Biochemist: What is the target, and where is the site?

Structural biologist: It is a histidine phosphatase family protein from Erysipelotrichaceae. The site combines loops with parts of helices and strands, and carries both acidic and hydrophobic side chains. All structures and outcomes here are computational, predicted from modelled interfaces rather than measured.

Biochemist: The target sequence is: MNKTIYLVRHGQTRFNLEGRLQGQADSELTPEGLRQTEKLKEMLKEKGLRFNQAYTSDLGRAVETLKRITDDSVKKYTVPGLREVSFGDLDGQLKTQFPSDQDWEEVYADYHAESFDGAVDRMIEALVSLAINDPDDQILAVSHSGVIAGMLEKMGLELTGPIPNGSVWVLELNDQGLRLKDYFCI

Our starting antibody Fv is: VH: EVKLVESGGGLVQPGGSLRLACATSGFISGVSYTSWVRQPPGKALEWLGFINTEDFGNTTEYSASVKGRFTISRDNSQSSLYLQMNTLRAEDSATYYCARTVVQVNKISEYWGQGTLVTVSA VL: DIVMTQSPSSLAVSAGEKVTMNCKSSQSVFSSRSGKDLLAWYQQKPGQSPKLLIYWASTRASGVPDRFTGSGSGTDFALTISSVQAEDLAVYYCKQTRRLFTFGGGTKLEIK

Predicted starting complex, target first:
């Protein structure tokens, strides 16, 4: 079994521009976010990537991104396991009100936040499950910055900043597990 | 083969400005960023800042020692990076290097230029 | 603002001897997200640009000989050269990448 997963970070949202912790609080795609989805749709077409079905986090920004990067003919499914990390009571708050990422789990635990590793593991589990059950060799999925970046760091990719909106992370799933094959940006 | 070549160094008076360039060539697959690092004669290396690629929005970070005075940028061709240095002081005299870090899964590679000398003196 | 302190500032040894030099950070450089200590070692030979030797505290960069070993965790790190060769004459720097980047002051290695 050999599957390729095209994992997309949703387009830019208002909370991205405002520097807020989004988590599972939602905001609309910005005009730039919409333009990003248009460019990504064209890029997928230029690369010859076609999908019979596709998957997305059930958060509105991800759903809207998937809708705009695919044709109406693509059957679309929501997958709650692809959600962003929950910051609990802090969802939607300004990032500048909180410490840097050091000791993150200690800081956020009192606000009913999800553990970061737990959120990453549930996204990986969801990706593996949907890829195994999908009859096609190529899978399209839309998810979020925190869980995607956490997966990449767990795979040994040191990051110096947030992954770009509309970025596509190309994963390979085989008998040895899930690995990063490539990436591209709009 | 990744190559970096710094240029634009020279003599400048205190309070002056200077723009260094880092010409880059070669390709390596991976996530990357480029740092500027300086070294005063006979002294330690000092990291100044980095710039991410255009794919990552050309975002930058700076050390506290130069933030507000130095600016890292990329030209439209994306083959050259710049370090704009303003309000120069004698303590800014150093050899200036650019260094590109390429991150792949479980592997880091790093490529350095040969440096360009900046002398700030009255 | 993580301060990196290297010791000793210089040392001289005979070829073939074992050398250990130390690097201490003012704060932990461990990243719980990656599971790595974000600490690198660099070699700078006279008249040359720095060269990455070690990253993630103990991982050798490509082409670095086995005699170079990085160790330590958290705030305390060491670089060991098991049998020093004449070509190892250099200044060695540690660098943290946990919160921006900071170099240590360097350790100068001379060969008697």
């Amino acid at each position: 079994m050999n599957k390729t997963i095209y994992l997309v970070r949703h387009g830019q949202t208002r909370f991205n521009l405002e520097g807020r912790l989004q988590g599972q609080a939602d905001s609309e795609l910005t005009p730039e976010g919409l333009r990003q989805t248009e460019k990504l749709k064209e890029m997928l077409k230029e690369k010859g990537l076609r999908f019979n079905q596709a998957y997305t986090s059930d958060l509105g920004r991800a759903v809207e991104t998937l809708k705009r990067i695919t044709d109406d003919s693509v059957k679309k499914y929501t997958v709650p396991g692809l959600r962003e990390v929950s910051f609990g009571d802090l969802d939607g708050q300004l990032k500048t009100q909180f410490p840097s990422d050091q000791d993150w789990e200690e800081v956020y635990a009192d606000y009913h936040a999800e553990s970061f590793d737990g959120a990453v593991d549930r996204m990986i589990e969801a990706l593996v499950s949907l890829a195994i059950n999908d009859p096609d060799d190529q899978i399209l999925a839309v998810s979020h910055s925190g869980v995607i970046a956490g997966m990449l760091e767990k795979m040994g990719l040191e990051l110096t900043g947030p992954i770009p909106n509309g970025s596509v992370w190309v994963l390979e799933l085989n008998d040895q597990g899930l690995r990063l094959k490539d990436y591209f940006c709009i | 083969e990744v190559k970096l070549v710094e240029s634009g160094g020279g003599l400048v008076q205190p309070g002056g400005s200077l723009r260094l360039a880092c010409a880059t060539s070669g390709f390596i697959s991976g996530v990357s960023y480029t740092s500027w690092v300086r070294q005063p004669p006979g002294k330690a290396l000092e990291w100044l800042g980095f710039i991410n690629t255009e794919d990552f929005g050309n975002t930058t970070e700076y050390s506290a020692s130069v933030k507000g005075r130095f600016t890292i940028s990329r030209d439209n061709s994306q083959s050259s990076l710049y370090l704009q240095m303003n309000t120069l002081r004698a303590e800014d005299s150093a050899t200036y290097y650019c260094a590109r870090t390429v991150v792949q899964v479980n592997k880091i590679s790093e490529y350095w230029g040969q440096g360009t000398l900046v002398t700030v003196s009255a | 603002d993580i301060v990196m302190t290297q010791s000793p500032s210089s040392l001289a040894v005979s070829a073939g001897e074992k050398v250990t030099m130390n690097c201490k950070s003012s704060q932990s450089v461990f990243s719980s997200r990656s599971g790595k200590d974000l600490l690198a070692w660099y070699q700078q030979k006279p008249g040359q640009s720095p060269k990455l030797l070690i990253y993630w505290a103990s991982t050798r960069a490509s082409g670095v000989p086995d005699r170079f070993t990085g160790s330590g965790s958290g705030t305390d790190f060491a670089l060991t050269i098991s049998s020093v060769q004449a070509e190892d004459l250099a200044v060695y720097y540690c660098k943290q990448t946990r919160r921006l980047f900071t170099f240590g002051g360097g350790t100068k290695l001379e060969i008697k």

Structural biologist: Binder residues are marked HC or LC, for heavy or light chain, and numbered sequentially along each. Unmarked residues are the target's. Each trial is compared with the incumbent, the best design so far.

Biochemist: What about isoleucine in place of HC Val103 and leucine in place of HC Val105, in CDR-H3?

Structural biologist: HC Val103 rests against Leu157 and Glu158, and HC Val105 against Leu180. The calculation strongly disfavors the pair. No reliable pose emerges, so crowding by either larger side chain is only a guess.

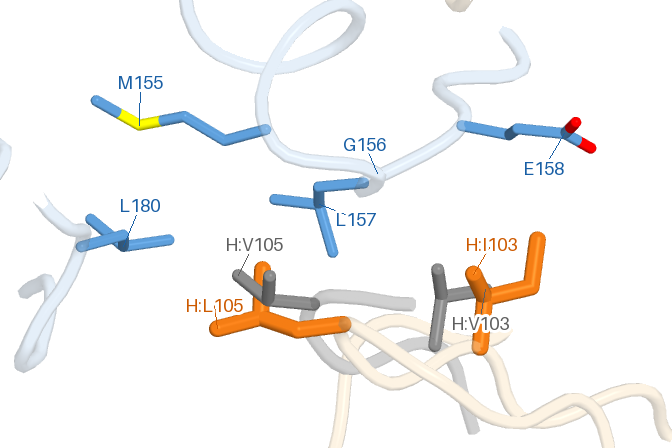
Isoleucine at HC 103 and leucine at HC 105 near Leu157, Glu158 and Leu180, with old side chains gray, new ones orange and target residues blue. Dashes in these pictures mark polar contacts in a single prediction; the text follows the consensus of the predictions, so the two can differ.

Biochemist: Glycine in place of HC Asn106, with valine in place of HC Ile108?

Structural biologist: HC Asn106 makes a backbone-to-backbone hydrogen bond with Gly156, while HC Ile108 grazes Glu158. This is disfavored. The backbone bond disappears, the valine has no lasting contact, and LC Thr97 loses its hydrogen bond to Glu158. Glycine may loosen the loop.

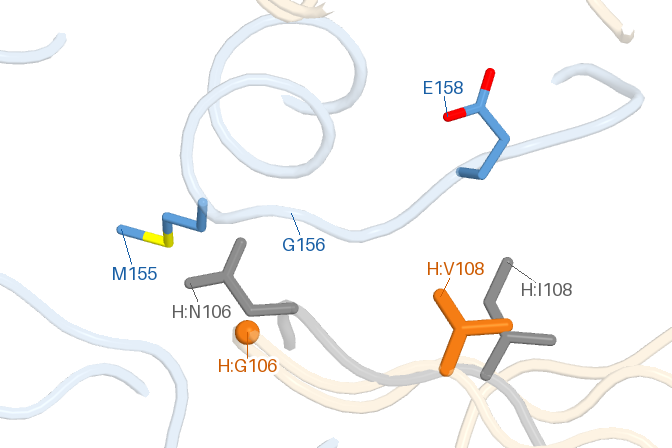
Glycine at HC 106 and valine at HC 108, with Met155, Gly156 and Glu158.

Biochemist: Leucine in place of HC Phe56, in CDR-H2?

Structural biologist: The phenylalanine lies against Pro164 and Tyr183. Leucine is heavily disfavored, and its complex cannot be modelled confidently. A flat ring probably suits those two rings better.

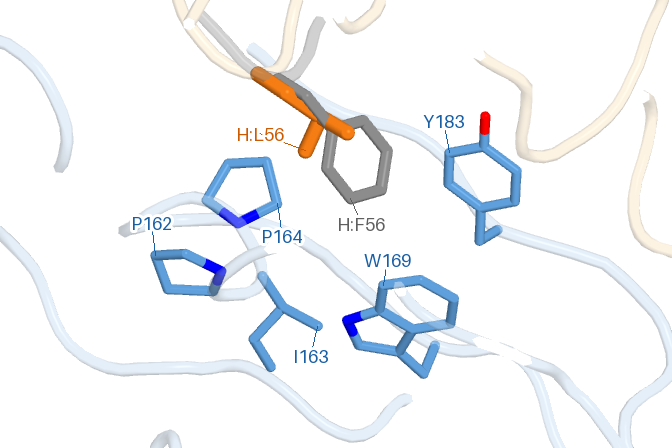
Leucine at HC 56, overlaid on the earlier design's pose, near Pro164 and Tyr183.

Biochemist: Suppose that leucine comes with histidine in place of LC Ser34?

Structural biologist: The serine only brushes Glu153. Again the calculation strongly disfavors the design, and the pose is uncertain. Leucine alone does as much, so we learn little about histidine.

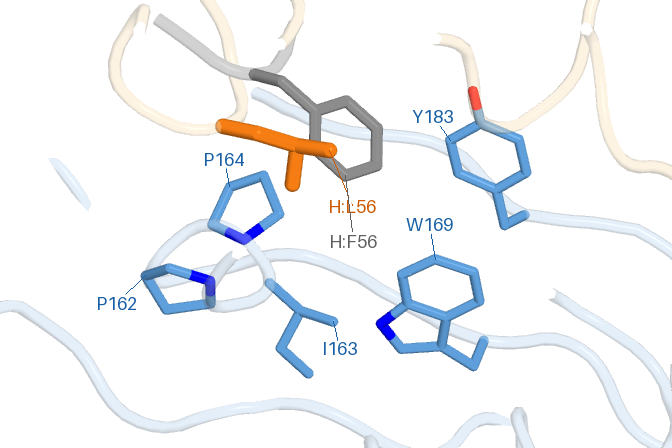
Leucine at HC 56, with Pro164, Trp169 and Tyr183.

Biochemist: In CDR-L1, arginine in place of LC Ser31 and serine in place of LC Arg33?

Structural biologist: LC Ser31 has no stable contact, and LC Arg33 leans on Phe116 and Glu153. The calculation favors this pair, which becomes the incumbent. LC Arg31 forms a salt bridge with Glu153 and hydrogen-bonds to the Leu159 backbone. LC Ser33 keeps the packing, adding a hydrogen bond to Glu153 and a backbone bond with Lys154. The charge seems better placed, though either substitution could contribute.

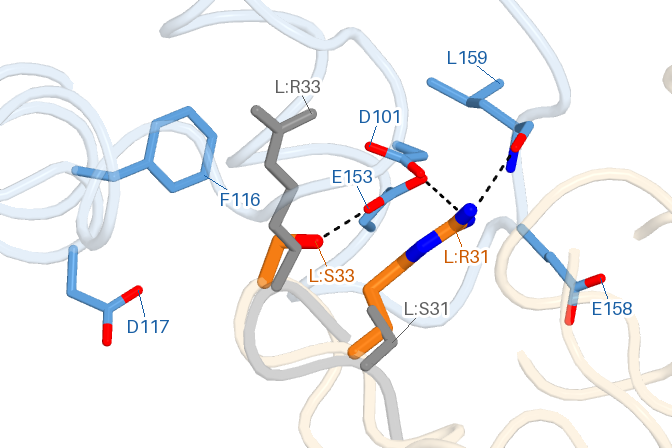
Arginine at LC 31 and serine at LC 33, with Phe116, Glu153 and Leu159.

Biochemist: How does asparagine in place of HC Val103 fare?

Structural biologist: The valine offers only packing, against Leu157 and Glu158. Asparagine is favored and carried forward. It still packs against Glu158 and also hydrogen-bonds to its backbone, while the HC Gly30 backbone gains a bond to Tyr183. An amide can likely satisfy exposed backbone as valine cannot.

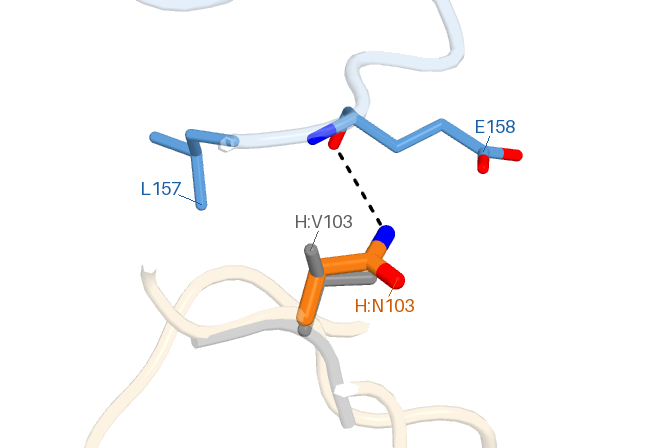
Asparagine at HC 103, beside Leu157 and Glu158.

Biochemist: Leucine in place of HC Asn106, and glycine in place of LC Ser33?

Structural biologist: The asparagine bonds through its backbone to Gly156; the serine touches Phe116 and hydrogen-bonds to Glu153. These changes are disfavored. Leucine preserves the Gly156 bond, but glycine makes only glancing contacts, and the HC Gly30 bond goes. The missing serine hydroxyl may be part of the cost.

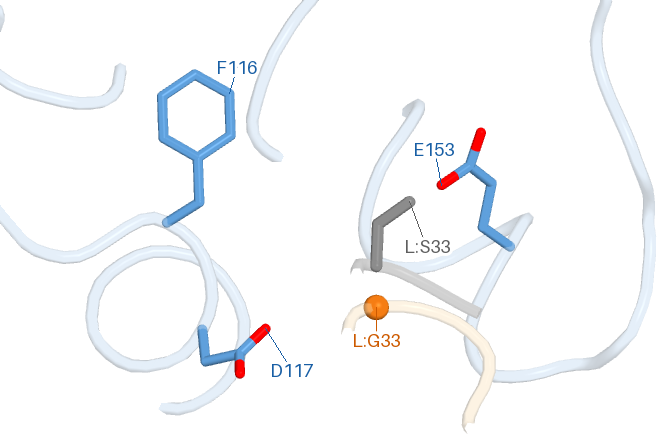
Glycine at LC 33, with Phe116, Asp117 and Glu153.

Biochemist: And tyrosine in place of HC Asn106, with isoleucine in place of LC Leu38?

Structural biologist: The asparagine has its Gly156 bond, and the leucine just reaches Glu158. The combination is strongly disfavored. Isoleucine packs against Glu158, but tyrosine contacts Arg179 instead of Gly156, and HC Asn103 shifts from Glu158 toward Gly156 and Leu157. The bulky ring may displace CDR-H3.

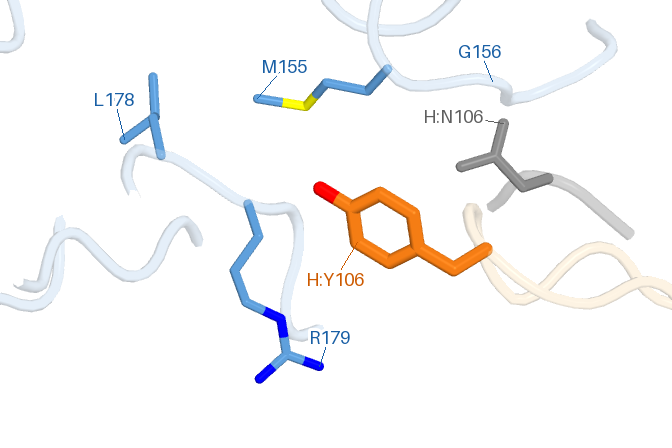
Tyrosine at HC 106, with Gly156 and Arg179.

Biochemist: Tryptophan in place of HC Tyr33?

Structural biologist: That CDR-H1 tyrosine sits against Thr160. The calculation disfavors tryptophan. It keeps Thr160 and reaches Glu158, to which LC Thr97 also bonds, so the contacts leave the result unexplained.

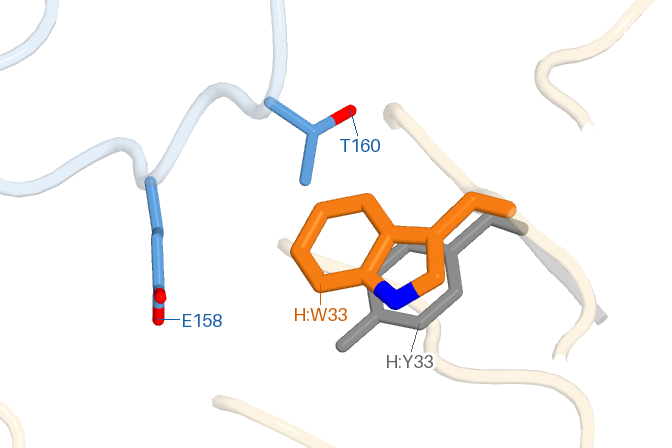
Tryptophan at HC 33, near Glu158 and Thr160.

Biochemist: What of arginine in place of both LC Ser32 and LC Leu38?

Structural biologist: The serine skims Glu105 and Asp117, and the leucine skims Glu158. This design is favored and takes over as incumbent. LC Arg32 forms a salt bridge with Asp117, and LC Arg38 with Glu153 and Glu158. Long, positive side chains plausibly suit these carboxylates, though their separate shares are unknown.

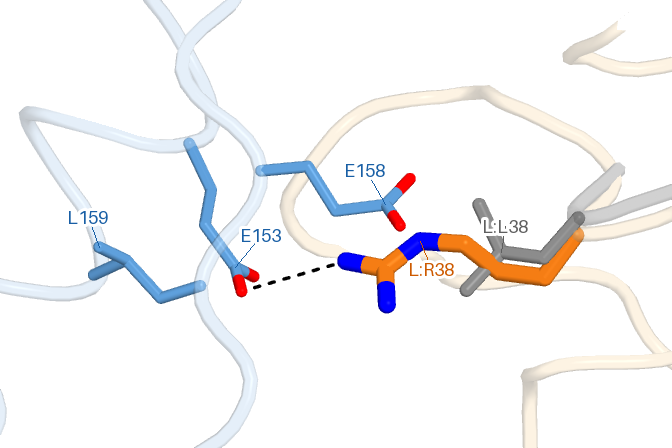
Arginine at LC 38, with Glu153, Glu158 and Leu159.

Biochemist: Valine in place of HC Asn103, plus serine in place of HC Asn106?

Structural biologist: Those asparagines bond to the backbones of Glu158 and Gly156, respectively. The pair is disfavored by a wide margin. Serine retains the Gly156 bond, while valine merely packs against Leu157 and Glu158. That fits the earlier preference for asparagine at HC 103, though serine may cost something too.

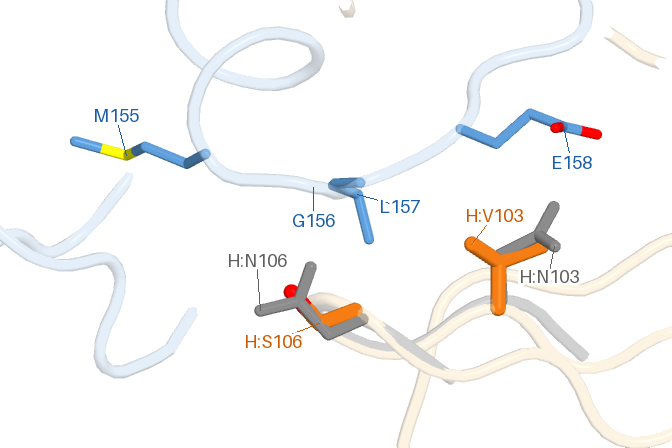
Valine at HC 103 and serine at HC 106, with Gly156, Leu157 and Glu158.

Biochemist: Isoleucine in place of HC Phe56, and leucine in place of LC Arg99?

Structural biologist: The ring covers Pro164 and Tyr183; the CDR-L3 arginine hydrogen-bonds to the backbones of Asp101 and Gln102. The calculation disfavors this variant. Isoleucine keeps only Tyr183, leucine just packs against Asp101, and HC Asp55 leaves Cys185. Lost ring packing and lost hydrogen bonds could both matter.

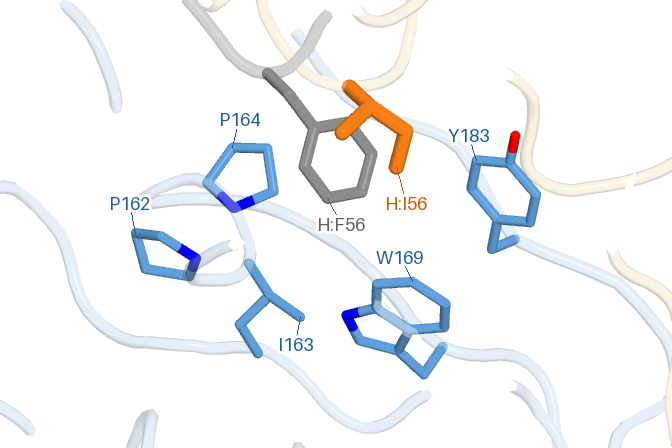
Isoleucine at HC 56, near Pro164 and Tyr183.

Biochemist: Leucine in place of HC Phe50?

Structural biologist: This ring meets Thr160. The substitution is disfavored. Leucine still meets Thr160, but HC Phe56 picks up Ile163 and Trp169, and HC Gly30 loses its Tyr183 bond. Perhaps the larger ring helps position the heavy chain.

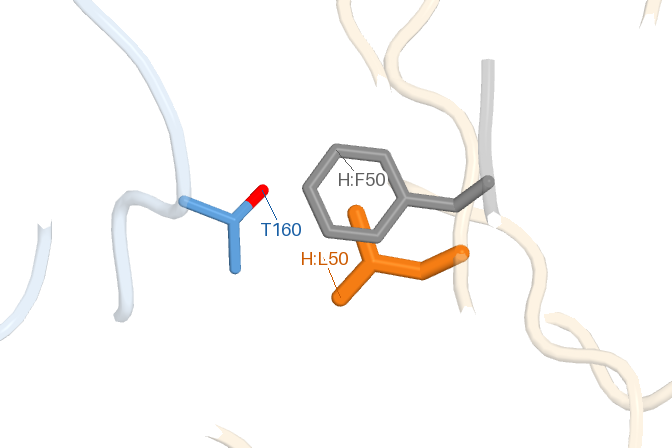
Leucine at HC 50, beside Thr160.

Biochemist: Then asparagine in place of HC Phe50, with methionine in place of HC Ile108?

Structural biologist: The originals pack against Thr160 and graze Glu158, respectively. The incumbent is favored over this pair. Asparagine makes no persistent contact and methionine stays marginal, again suggesting that the ring is useful.

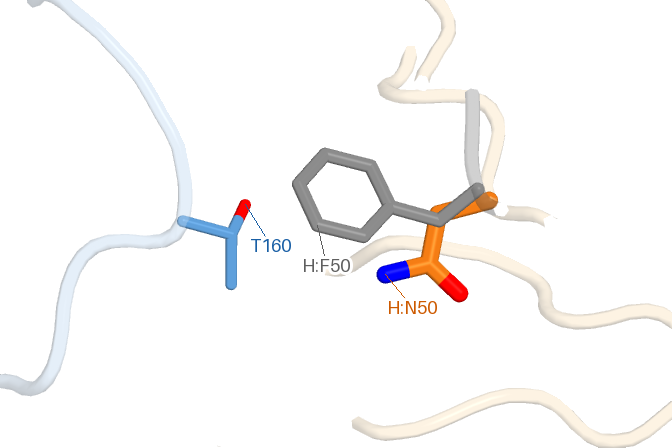
Asparagine at HC 50, with Thr160.

Biochemist: Aspartate in place of HC Asn103, and glycine in place of LC Arg38?

Structural biologist: The asparagine bonds to the Glu158 backbone, and the arginine pairs with Glu153 and Glu158. The calculation heavily disfavors this. Aspartate keeps that hydrogen bond, but the salt bridges vanish, as do backbone bonds to Gly156, Lys154 and Tyr183. Adding negative charge while removing positive charge probably suits this acidic patch poorly.

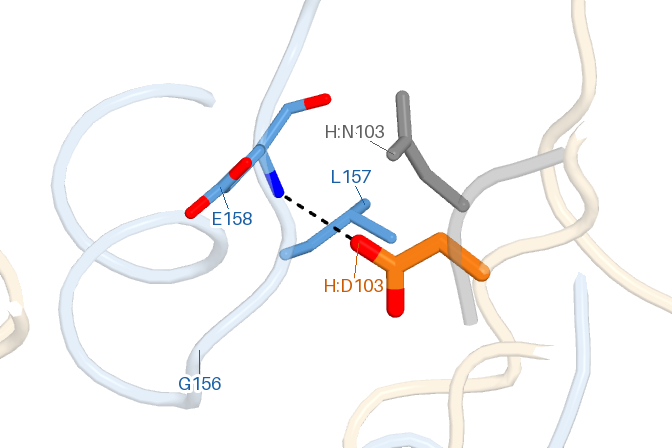
Aspartate at HC 103, near Gly156, Leu157 and Glu158.

Biochemist: Lysine in place of HC Ile108, and leucine in place of LC Arg38?

Structural biologist: The isoleucine hardly contacts Glu158, whereas the arginine bridges it and Glu153. The calculation is essentially indifferent, so the incumbent stays. Leucine gives up those salt bridges, but lysine forms one with Glu158, apparently compensating from the other chain.

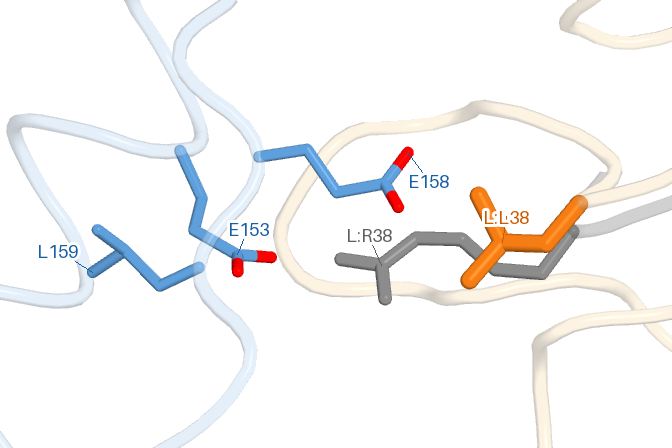
Leucine at LC 38, with Glu153, Glu158 and Leu159.

Biochemist: Which design is best overall?

Structural biologist: The one carrying HC Asn103 and LC Arg31, Arg32, Ser33 and Arg38. The calculation strongly favors it over the start, and its interface is modelled confidently.

Its sequence is: VH: EVKLVESGGGLVQPGGSLRLACATSGFISGVSYTSWVRQPPGKALEWLGFINTEDFGNTTEYSASVKGRFTISRDNSQSSLYLQMNTLRAEDSATYYCARTVNQVNKISEYWGQGTLVTVSA VL: DIVMTQSPSSLAVSAGEKVTMNCKSSQSVFRRSSGKDRLAWYQQKPGQSPKLLIYWASTRASGVPDRFTGSGSGTDFALTISSVQAEDLAVYYCKQTRRLFTFGGGTKLEIK

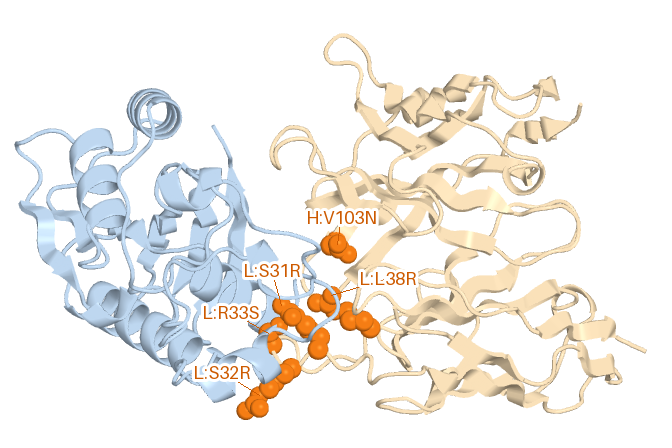
The final complex, with the target pale blue, the binder pale orange and side chains that differ from the start as orange spheres.

Biochemist: So what does this target want from a binder?

Structural biologist: The predictions favor positive charge facing Asp117, Glu153 and Glu158, supplied by arginines at LC 31, 32 and 38; lysine at HC 108 may stand in for the last. They favor hydrogen-bonding side chains too: serine at LC 33 for Glu153, asparagine at HC 103 for the Glu158 backbone, and arginine at LC 99 for the Asp101 and Gln102 backbones. Aromatic rings are preferred at HC Phe56, against Pro164 and Tyr183, and at HC Phe50 and HC Tyr33, against Thr160.

The predictions argue against aliphatic replacements for those phenylalanines and against tryptophan at HC 33. More tentatively, because these substitutions come in pairs, they disfavor enlarging the starting CDR-H3 valines, replacing HC Asn106, or putting negative charge beside Glu158.